A surface that mixes exposed hydrocarbon with polar groups poses two chemical problems at once. A binder must cover the nonpolar side chains closely enough to displace water, and it must supply partners for the polar atoms it buries along the way. The site considered here, on a phosphopantetheine-binding protein from Enterobacterales, is such a surface, built mostly from helices and their adjoining loops. The binder is an antibody Fv, examined as a ranked series of variants. All structures and outcomes described here are model predictions, and none has been measured experimentally.

The target sequence is: MKILSDINNIKELCSKQINIDKNKFSDKDNLIKLGLDSIGFMQCLYIFQKNGYAITLKDLYLNPTIKGWYKILKNQI

The starting design is: VH: QVQLVQSGAEVKKPGSSVKVSCKASGYTDTRYLISWVRQAPGQGLEWIGGIFVNSGYINYNAKFQGRVTITVDKSTTTAYMELSSLRSEDTAVYFCARLDNGLYQFSLDVWGQGTTVTVSS VL: DIQMTQSPSSLSASVGDRVTITCKASQRISKYLAWYQQKPGKAPKFLIYAASKLQSGVPDRFSGSGSGTDFTLTISSLQPEDFATYFCQQHDQFLLTFGQGTKLEIK

Modelled complex:
């Protein structure tokens, strides 16, 4: 999966974890408040690491939004 | 309160396969990670692979890629690890282990009792 | 892959001693380092995660420290039940790697 080709790829990944349509939440919404639990964070972390990103769970919790995560991943090209 | 109970010891011939089961009991939330770890006699711990039970996302140690299959039956809360093309160096105790949720990342907080697999002619 | 190197590979000590076991990662893993205790014939027991955080039920004599690549496990006053093999494990990535173990034996 090419995560960085489209921010919506990250949004779709999270949408599956929280069972909310990607069209029903903002890229700026707090994913914890939307229901992303620790296992959901770890599944996202695994997918990012599998795609070659040097990232930790701490990075994901610092700004737990689609936009925040996209920014962190984009900065690693 | 989660307990992991593994299937019994196996004696296998080279070239065959073994399938080890790992049944979760107690609190049965399907949102967890199961890993498989082995330990050859007198040796350290070696990660084989793991699976996110809810989603089915899997990663394998490259050393075992092509010989190992990890699966889950959610209806019985049982994970399986099948290792094929067995060799004598696959003789080991095979553990399943679970990540508790929280900020633990990929640490392993609950372990099964282990399953001894002996590969000999 | 992140290789974990423990030292020493074995250690002899007496009840009441203070011991320190080290673990070095081949690359930076922040503080994502776990410690396990294993007794013969038993599964490993989870002791410490995130370098320094004790799992519930683990005695206060166990402590961990470190960040980056260099980590330590300290037992401040050994008890008879502490003689075991100790493993570190990086838990930074979902490609888990363990140290080779440190066998702590009674002197």
């Amino acid at each position: 999966m090419k995560i960085l080709s489209d921010i919506n790829n990250i949004k779709e990944l999270c949408s599956k974890q929280i069972n909310i349509d990607k069209n029903k939440f903002s890229d700026k919404d707090n994913l914890i408040k939307l229901g992303l639990d620790s296992i959901g964070f770890m599944q996202c972390l695994y997918i990012f690491q599998k795609n070659g990103y040097a990232i930790t769970l701490k990075d994901l919790y610092l700004n737990p939004t689609i936009k925040g995560w996209y920014k962190i991943l984009k900065n690693q090209i | 309160q989660v307990q992991l109970v593994q299937s019994g010891a196996e004696v296998k011939k080279p070239g065959s396969s073994v399938k080890v089961s790992c049944k979760a009991s107690g609190y049965t939330d399907t949102r967890y990670l199961i890993s498989w770890v082995r330990q050859a006699p007198g040796q350290g711990l070696e990660w084989i692979g793991g699976i996110f039970v809810n989603s089915g996302y899997i990663n394998y140690n490259a050393k075992f890629q092509g010989r190992v299959t990890i699966t889950v039956d959610k209806s019985t809360t049982t994970a399986y690890m099948e290792l094929s093309s067995l060799r004598s160096e696959d003789t080991a105790v095979y553990f399943c282990a679970r990540l508790d949720n929280g900020l633990y990342q990929f640490s392993l907080d609950v372990w099964g009792q282990g399953t001894t697999v002996t590969v000999s002619s | 892959d992140i290789q974990m190197t423990q030292s020493p590979s074995s250690l002899s000590a007496s009840v009441g001693d203070r011991v320190t076991i080290t673990c070095k990662a081949s690359q930076r893993i922040s503080k994502y380092l776990a410690w396990y205790q294993q007794k013969p014939g038993k599964a490993p027991k989870f002791l410490i995660y995130a370098a320094s955080k004790l799992q519930s039920g683990v005695p206060d004599r166990f402590s961990g420290s470190g960040s980056g690549t260099d980590f330590t496990l300290t037992i401040s006053s050994l008890q008879p039940e502490d003689f075991a093999t100790y493993f570190c494990q990086q838990h930074d990535q979902f490609l888990l790697t363990f140290g080779q173990g440190t066998k702590l034996e009674i002197k």

Residues are numbered sequentially along each chain, without an antibody numbering scheme, and binder residues are marked heavy or light. At the start, CDR-H2 lies against target M42, Q43, Y46 and I47, while CDR-H3 reaches target I39, M42, L45, L57 and Y61. Heavy R31 forms a salt bridge with target D37, and the light chain meets target Y46, Q49 and T56. Each design adds one mutation to the running best, initially this starting design, and is compared with it.

Light H91F, in CDR-L3, has a positive predicted effect and becomes the running best. The histidine has no stable contact with the target, whereas the phenylalanine rests against target M42, L45 and L57. A nonpolar ring plausibly suits these three hydrophobic side chains better than a polar imidazole does. The pose also shifts and several heavy chain contacts change, so the benefit need not be entirely local.

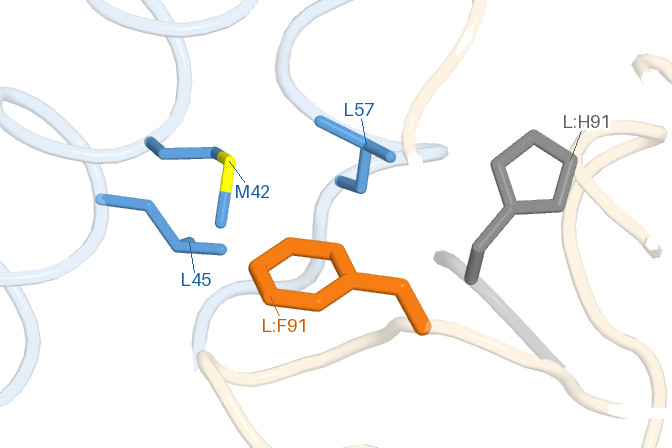
Light H91F beside target M42, L45 and L57, with the old binder laid onto the new pose, the old side chain in gray, the new in orange and target residues in blue. Dashes in these pictures mark polar contacts in a single prediction; the description keeps to bonds found in a majority of the models.

For light Y32R, in CDR-L1, the predicted effect is negative, and the mutation is set aside. In the running best, the tyrosine lies against target L57 and Y61, which the arginine only grazes. The neighbouring light S30 also loses contact with target K58. A flexible, charged side chain appears to be a poor substitute for a flat ring on this largely nonpolar patch.

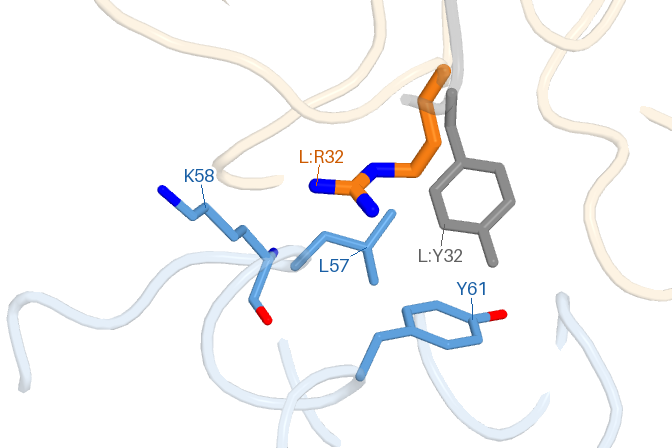
Light Y32R with target L57, K58 and Y61.

Light Y32F has a strongly positive predicted effect and joins light H91F in the running best. Phenylalanine keeps the contacts with target L57 and Y61. Elsewhere, heavy N101 gains a hydrogen bond to target D37, and light F91 loses touch with target L45. Removing the hydroxyl may avoid the cost of burying a polar group while preserving the ring, although the contacts alone do not explain so large a gain.

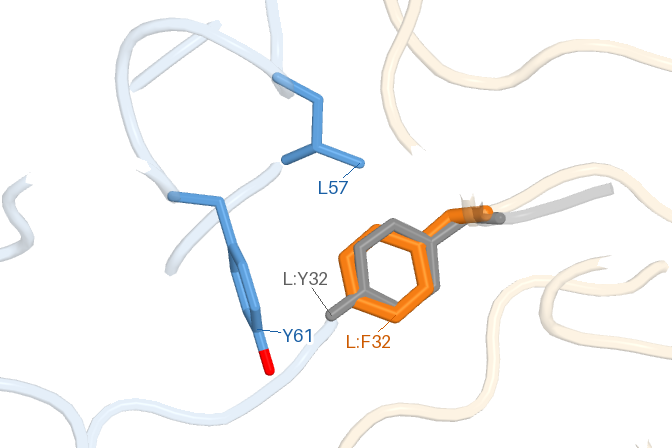
Light Y32F with target L57 and Y61.

In CDR-H2, heavy N54W gives a negative predicted effect and is not retained. The asparagine only brushes target I39 and Q43, and the much larger tryptophan finds no lasting contact at all. Heavy N101 meanwhile loses its hold on target D37, though two other heavy chain contacts form. The likely lesson is that hydrophobic bulk offers little where it has no surface to rest on.

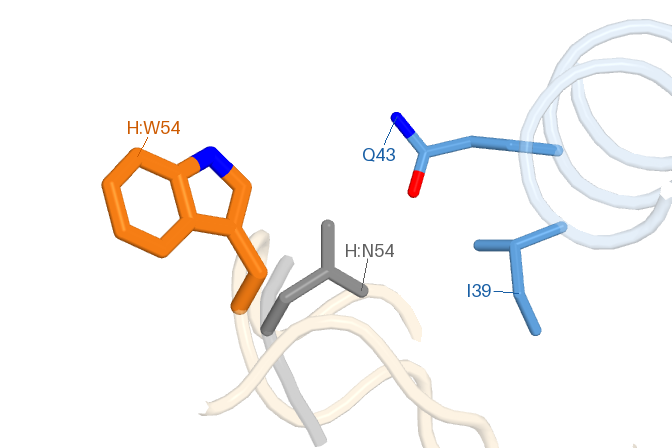
Heavy N54W with target I39 and Q43.

The predicted effect of light D92W, in CDR-L3, is strongly negative, so the aspartate stays. That aspartate sits against target T56 and L57, shares a backbone-to-backbone hydrogen bond with target L57, and directs its side chain to the backbone of target K58. Tryptophan keeps only the contact with target T56. An indole probably cannot reproduce the way a compact carboxylate accepts a hydrogen bond from the main chain.

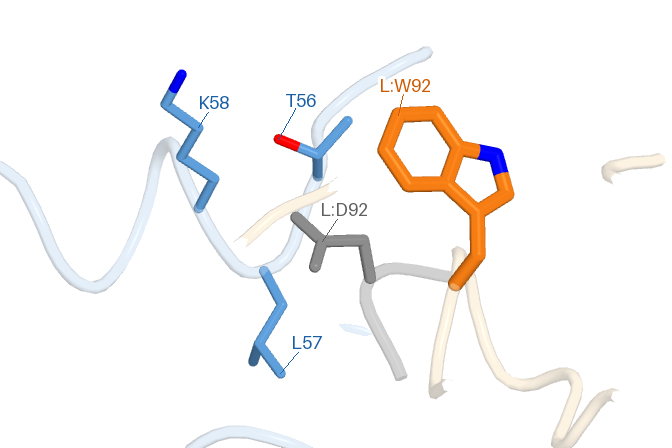
Light D92W with target T56, L57 and K58.

With light D92T the predicted effect is negative, and the running best is unchanged. Threonine makes only marginal contact with target T56 and L57, and both hydrogen bonds disappear. Polarity alone therefore seems insufficient here, perhaps because a hydroxyl on a branched side chain has the wrong reach and orientation.

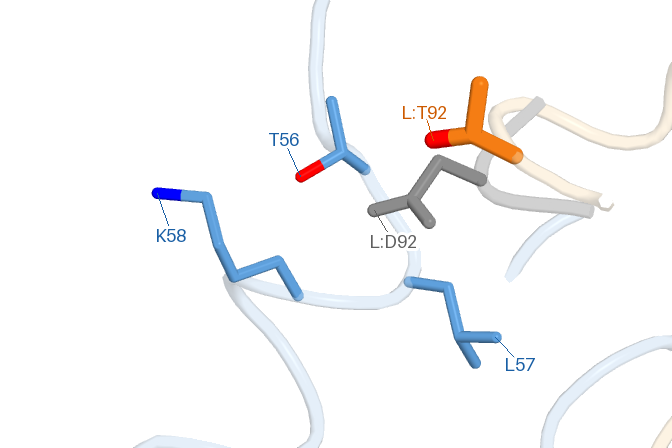
Light D92T with target T56, L57 and K58.

Light D92S is also negative in its predicted effect and is discarded. Serine skims target T56 and makes neither of the aspartate's hydrogen bonds. Because serine is small and unbranched, crowding is unlikely to be the common cause of these losses. What the three replacements share is a failure to engage the backbone of target L57 and K58.

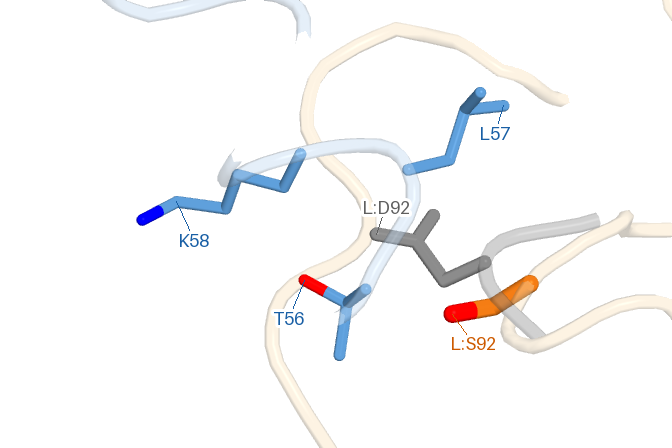
Light D92S with target T56, L57 and K58.

Heavy Y57D, in CDR-H2, has an essentially neutral predicted effect, and the tyrosine is kept. The ring covers target Q43, Y46 and I47. Aspartate gives up target I47, remains against target Y46 and forms a hydrogen bond to target Q43. The new polar interaction, together with an added contact between heavy F52 and target Y46, may offset the lost surface.

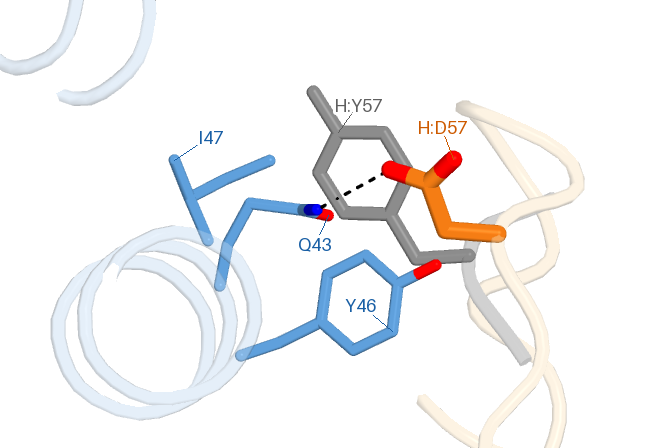
Heavy Y57D with target Q43, Y46 and I47.

For heavy G102T, in CDR-H3, the prediction is about the same, and glycine remains. Both residues form a hydrogen bond to target S38 through their backbone, which may be why the added side chain matters little. The surrounding loop exchanges partners: the backbone of heavy D100 releases target S38, while those of heavy N101 and Y104 engage it.

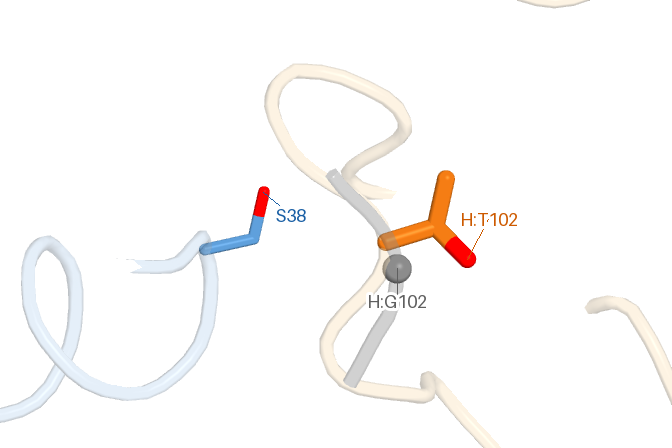
Heavy G102T with target S38.

Heavy N101L, one position earlier in the loop, has a strongly negative predicted effect and is dropped. The asparagine touches target D37 and I39 and forms a hydrogen bond with the former. Leucine retains target I39 and adds a backbone hydrogen bond to target S38, but loses target D37 altogether. The two side chains are of broadly similar shape, so the penalty probably comes from placing hydrocarbon where a carboxylate had a hydrogen bond donor.

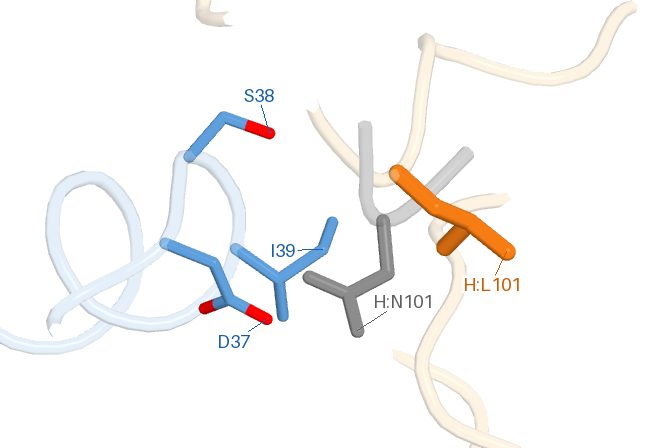
Heavy N101L with target D37, S38 and I39.

The design carrying heavy G102P shows a negative predicted effect and does not replace the running best. The glycine's backbone hydrogen bond to target S38 gives way to a faint contact. The bonds from heavy D100 to target S38 and from heavy N101 to target D37 also vanish, though heavy Y104 gains one to target S38. Unlike glycine and threonine, proline has no amide hydrogen and locks its backbone in a ring, and either feature could account for the result.

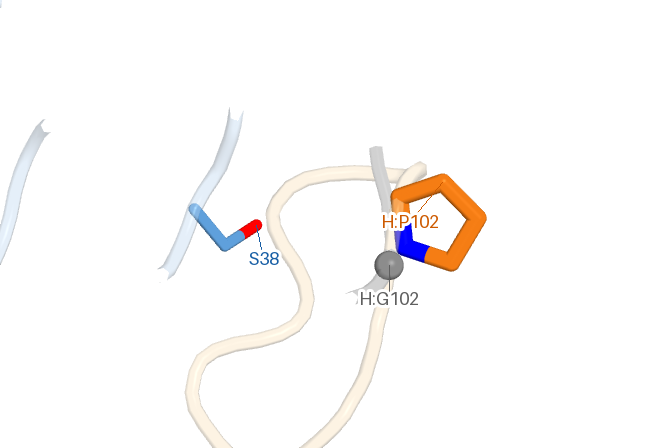
Heavy G102P with target S38.

Further along CDR-H3, heavy Y104I has no appreciable predicted effect, so the tyrosine is retained. It lies against target I32 and Y61, whereas isoleucine meets target D37 and F41. Backbone bonding to target S38 is lost at heavy D100 and gained at heavy L103. The loop seems able to settle into a second arrangement of comparable quality.

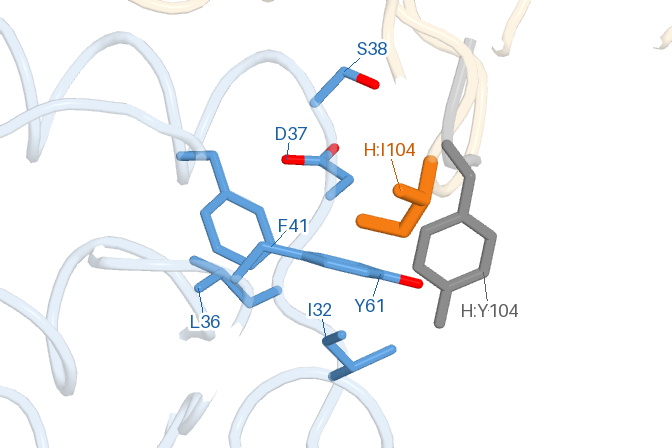
Heavy Y104I with target I32, L36, D37, S38, F41 and Y61.

In CDR-L3, light D92N is roughly neutral in predicted effect and is not carried forward. Like aspartate, asparagine touches target T56 and forms hydrogen bonds to the backbone of target L57 and K58. Set beside tryptophan, threonine and serine, it suggests that this position depends on length and bonding geometry more than on negative charge. This design also loses the bond between heavy N101 and target D37, so losing that bond does not always bring a net penalty.

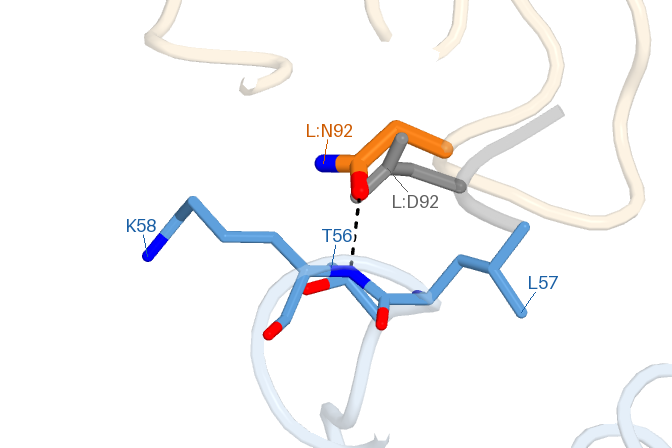
Light D92N with target T56, L57 and K58.

Heavy S55R, in CDR-H2, leaves the prediction much as it was, and serine stays. The serine's hydrogen bond to target Q43 is replaced by glancing contacts with target K16, Q17 and Q43. The adjacent heavy N54 now bonds to target Q43, which may compensate by keeping that amide paired.

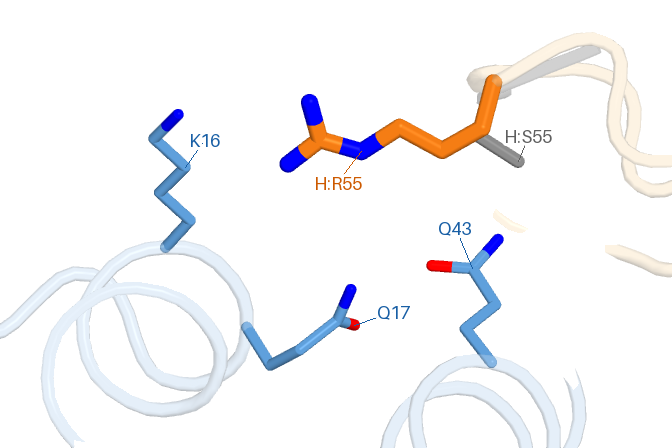
Heavy S55R with target K16, Q17 and Q43.

For heavy F52L, in the same loop, the predicted effect is negative, and phenylalanine is kept. The ring spans target I39, M42 and Q43, about one turn of helix, while leucine reaches only the first two. Heavy Y104 also loses target Y61, and heavy D100 loses its bond to target S38. Since both side chains are hydrophobic, the breadth of the ring is the likelier source of the difference.

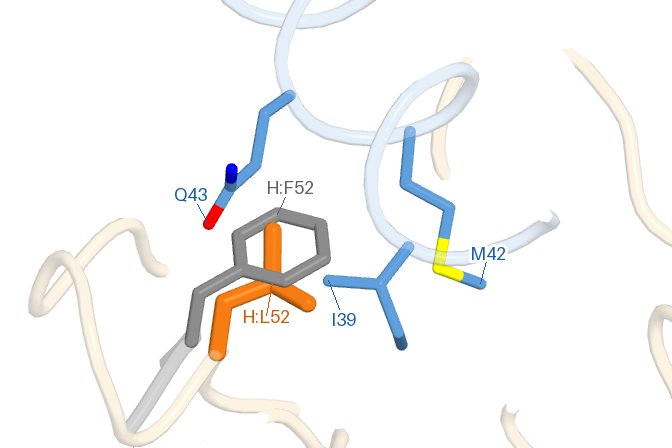
Heavy F52L with target I39, M42 and Q43.

Light F94L, in CDR-L3, has a positive predicted effect and is added to light Y32F/H91F in the running best. Phenylalanine contacts target Y46 and makes a backbone hydrogen bond to target Q49. Leucine gives up that bond but fits against target M42, L45 and Y46, and light D92 gains a hydrogen bond to target T56. A branched side chain apparently nests better among these residues. The same substitution is unfavorable at heavy position 52, which shows how much its value depends on local shape.

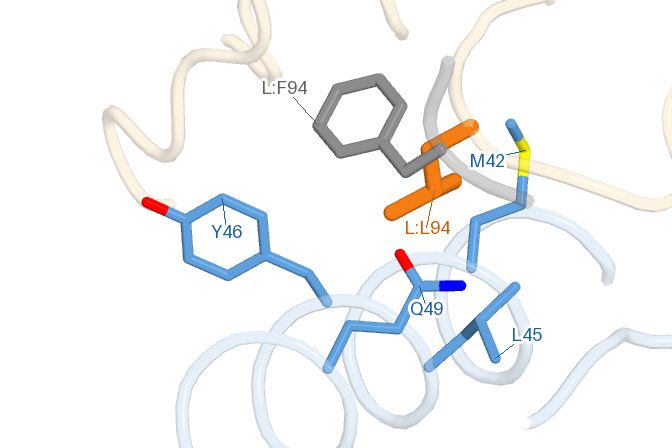
Light F94L with target M42, L45, Y46 and Q49.

Made on this new background, light L94G has a strongly negative predicted effect, and leucine remains. The packing against target M42, L45 and Y46 is lost, leaving this position with only a backbone hydrogen bond to target Y46. Light D92 also loses its bond to target T56. Several binder rings gain contacts, but they presumably cannot fill the space that the leucine vacates.

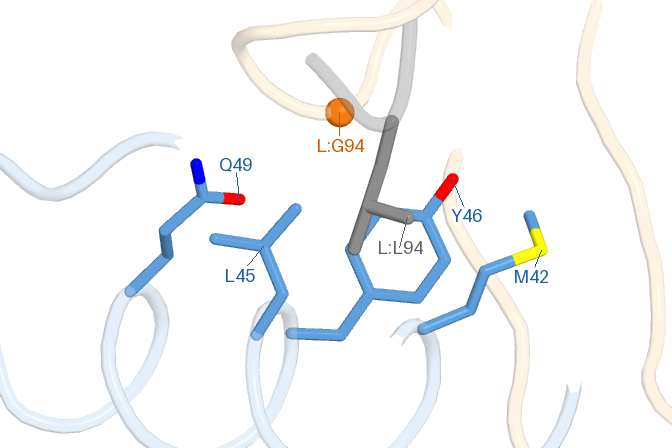
Light L94G with target M42, L45, Y46 and Q49.

With light L94H, the predicted effect is negative and the running best stands. Histidine forms a hydrogen bond to target Q49 but makes none of the leucine's three packing contacts, and hydrogen bonds to target D37, S38 and T56 are lost elsewhere. Phenylalanine, glycine and histidine each make a hydrogen bond here and each ranks below leucine, suggesting that nonpolar coverage matters more at this position.

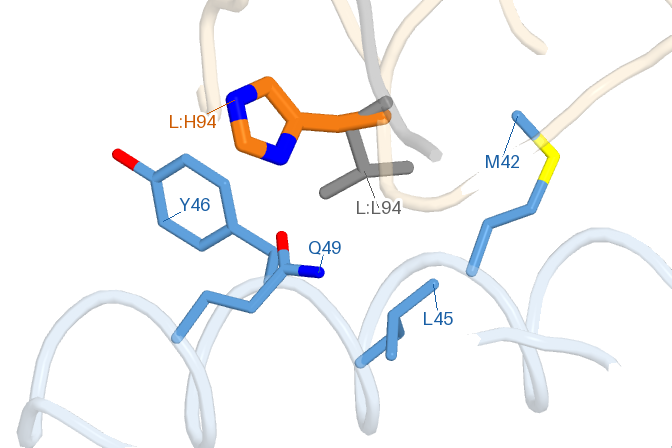
Light L94H with target M42, L45, Y46 and Q49.

The best design overall is light Y32F/H91F/F94L, with an unchanged heavy chain. Relative to the start, its predicted effect is strongly positive, and its interface is modelled with confidence.

Its sequence is: VH: QVQLVQSGAEVKKPGSSVKVSCKASGYTDTRYLISWVRQAPGQGLEWIGGIFVNSGYINYNAKFQGRVTITVDKSTTTAYMELSSLRSEDTAVYFCARLDNGLYQFSLDVWGQGTTVTVSS VL: DIQMTQSPSSLSASVGDRVTITCKASQRISKFLAWYQQKPGKAPKFLIYAASKLQSGVPDRFSGSGSGTDFTLTISSLQPEDFATYFCQQFDQLLLTFGQGTKLEIK

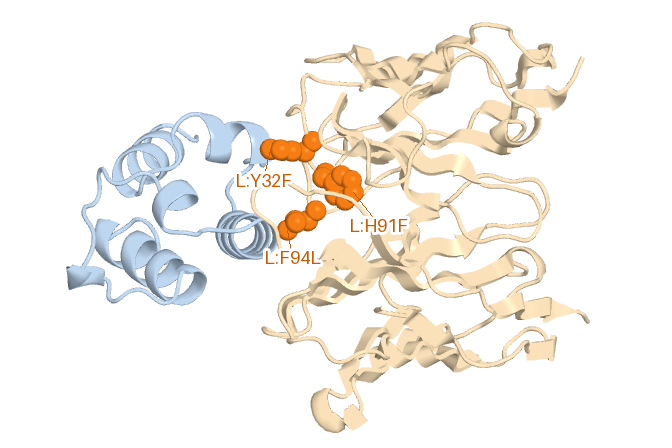
The whole final complex, with the target in pale blue, the binder in pale orange and the side chains of light Y32F/H91F/F94L as orange spheres.

Against this target, the predictions favor closely fitted nonpolar side chains over the hydrophobic surface. These are leucine at light 94 against target M42, L45 and Y46, phenylalanine at light 32 against target L57 and Y61, and phenylalanine at heavy 52 across target I39, M42 and Q43. Phenylalanine is also preferred to histidine at light 91, although its initial contacts do not persist in the final model. Heavy L99, heavy F106 and light L96 further surround target M42, and heavy R31 pairs with target D37, but none of these positions is varied.

Alongside this packing, the predictions favor short, precisely placed polar groups: aspartate or asparagine at light 92 for the backbone of target L57 and K58, asparagine at heavy 101 for target D37, and a backbone at heavy 102 that can bond to target S38. Heavy positions 55, 57 and 104 each tolerate the one alternative examined. The predictions disfavor arginine at light 32, glycine or histidine at light 94, leucine at heavy 52 or 101, proline at heavy 102, tryptophan at heavy 54, and side chains at light 92 that give up the hydrogen bonds to the target backbone.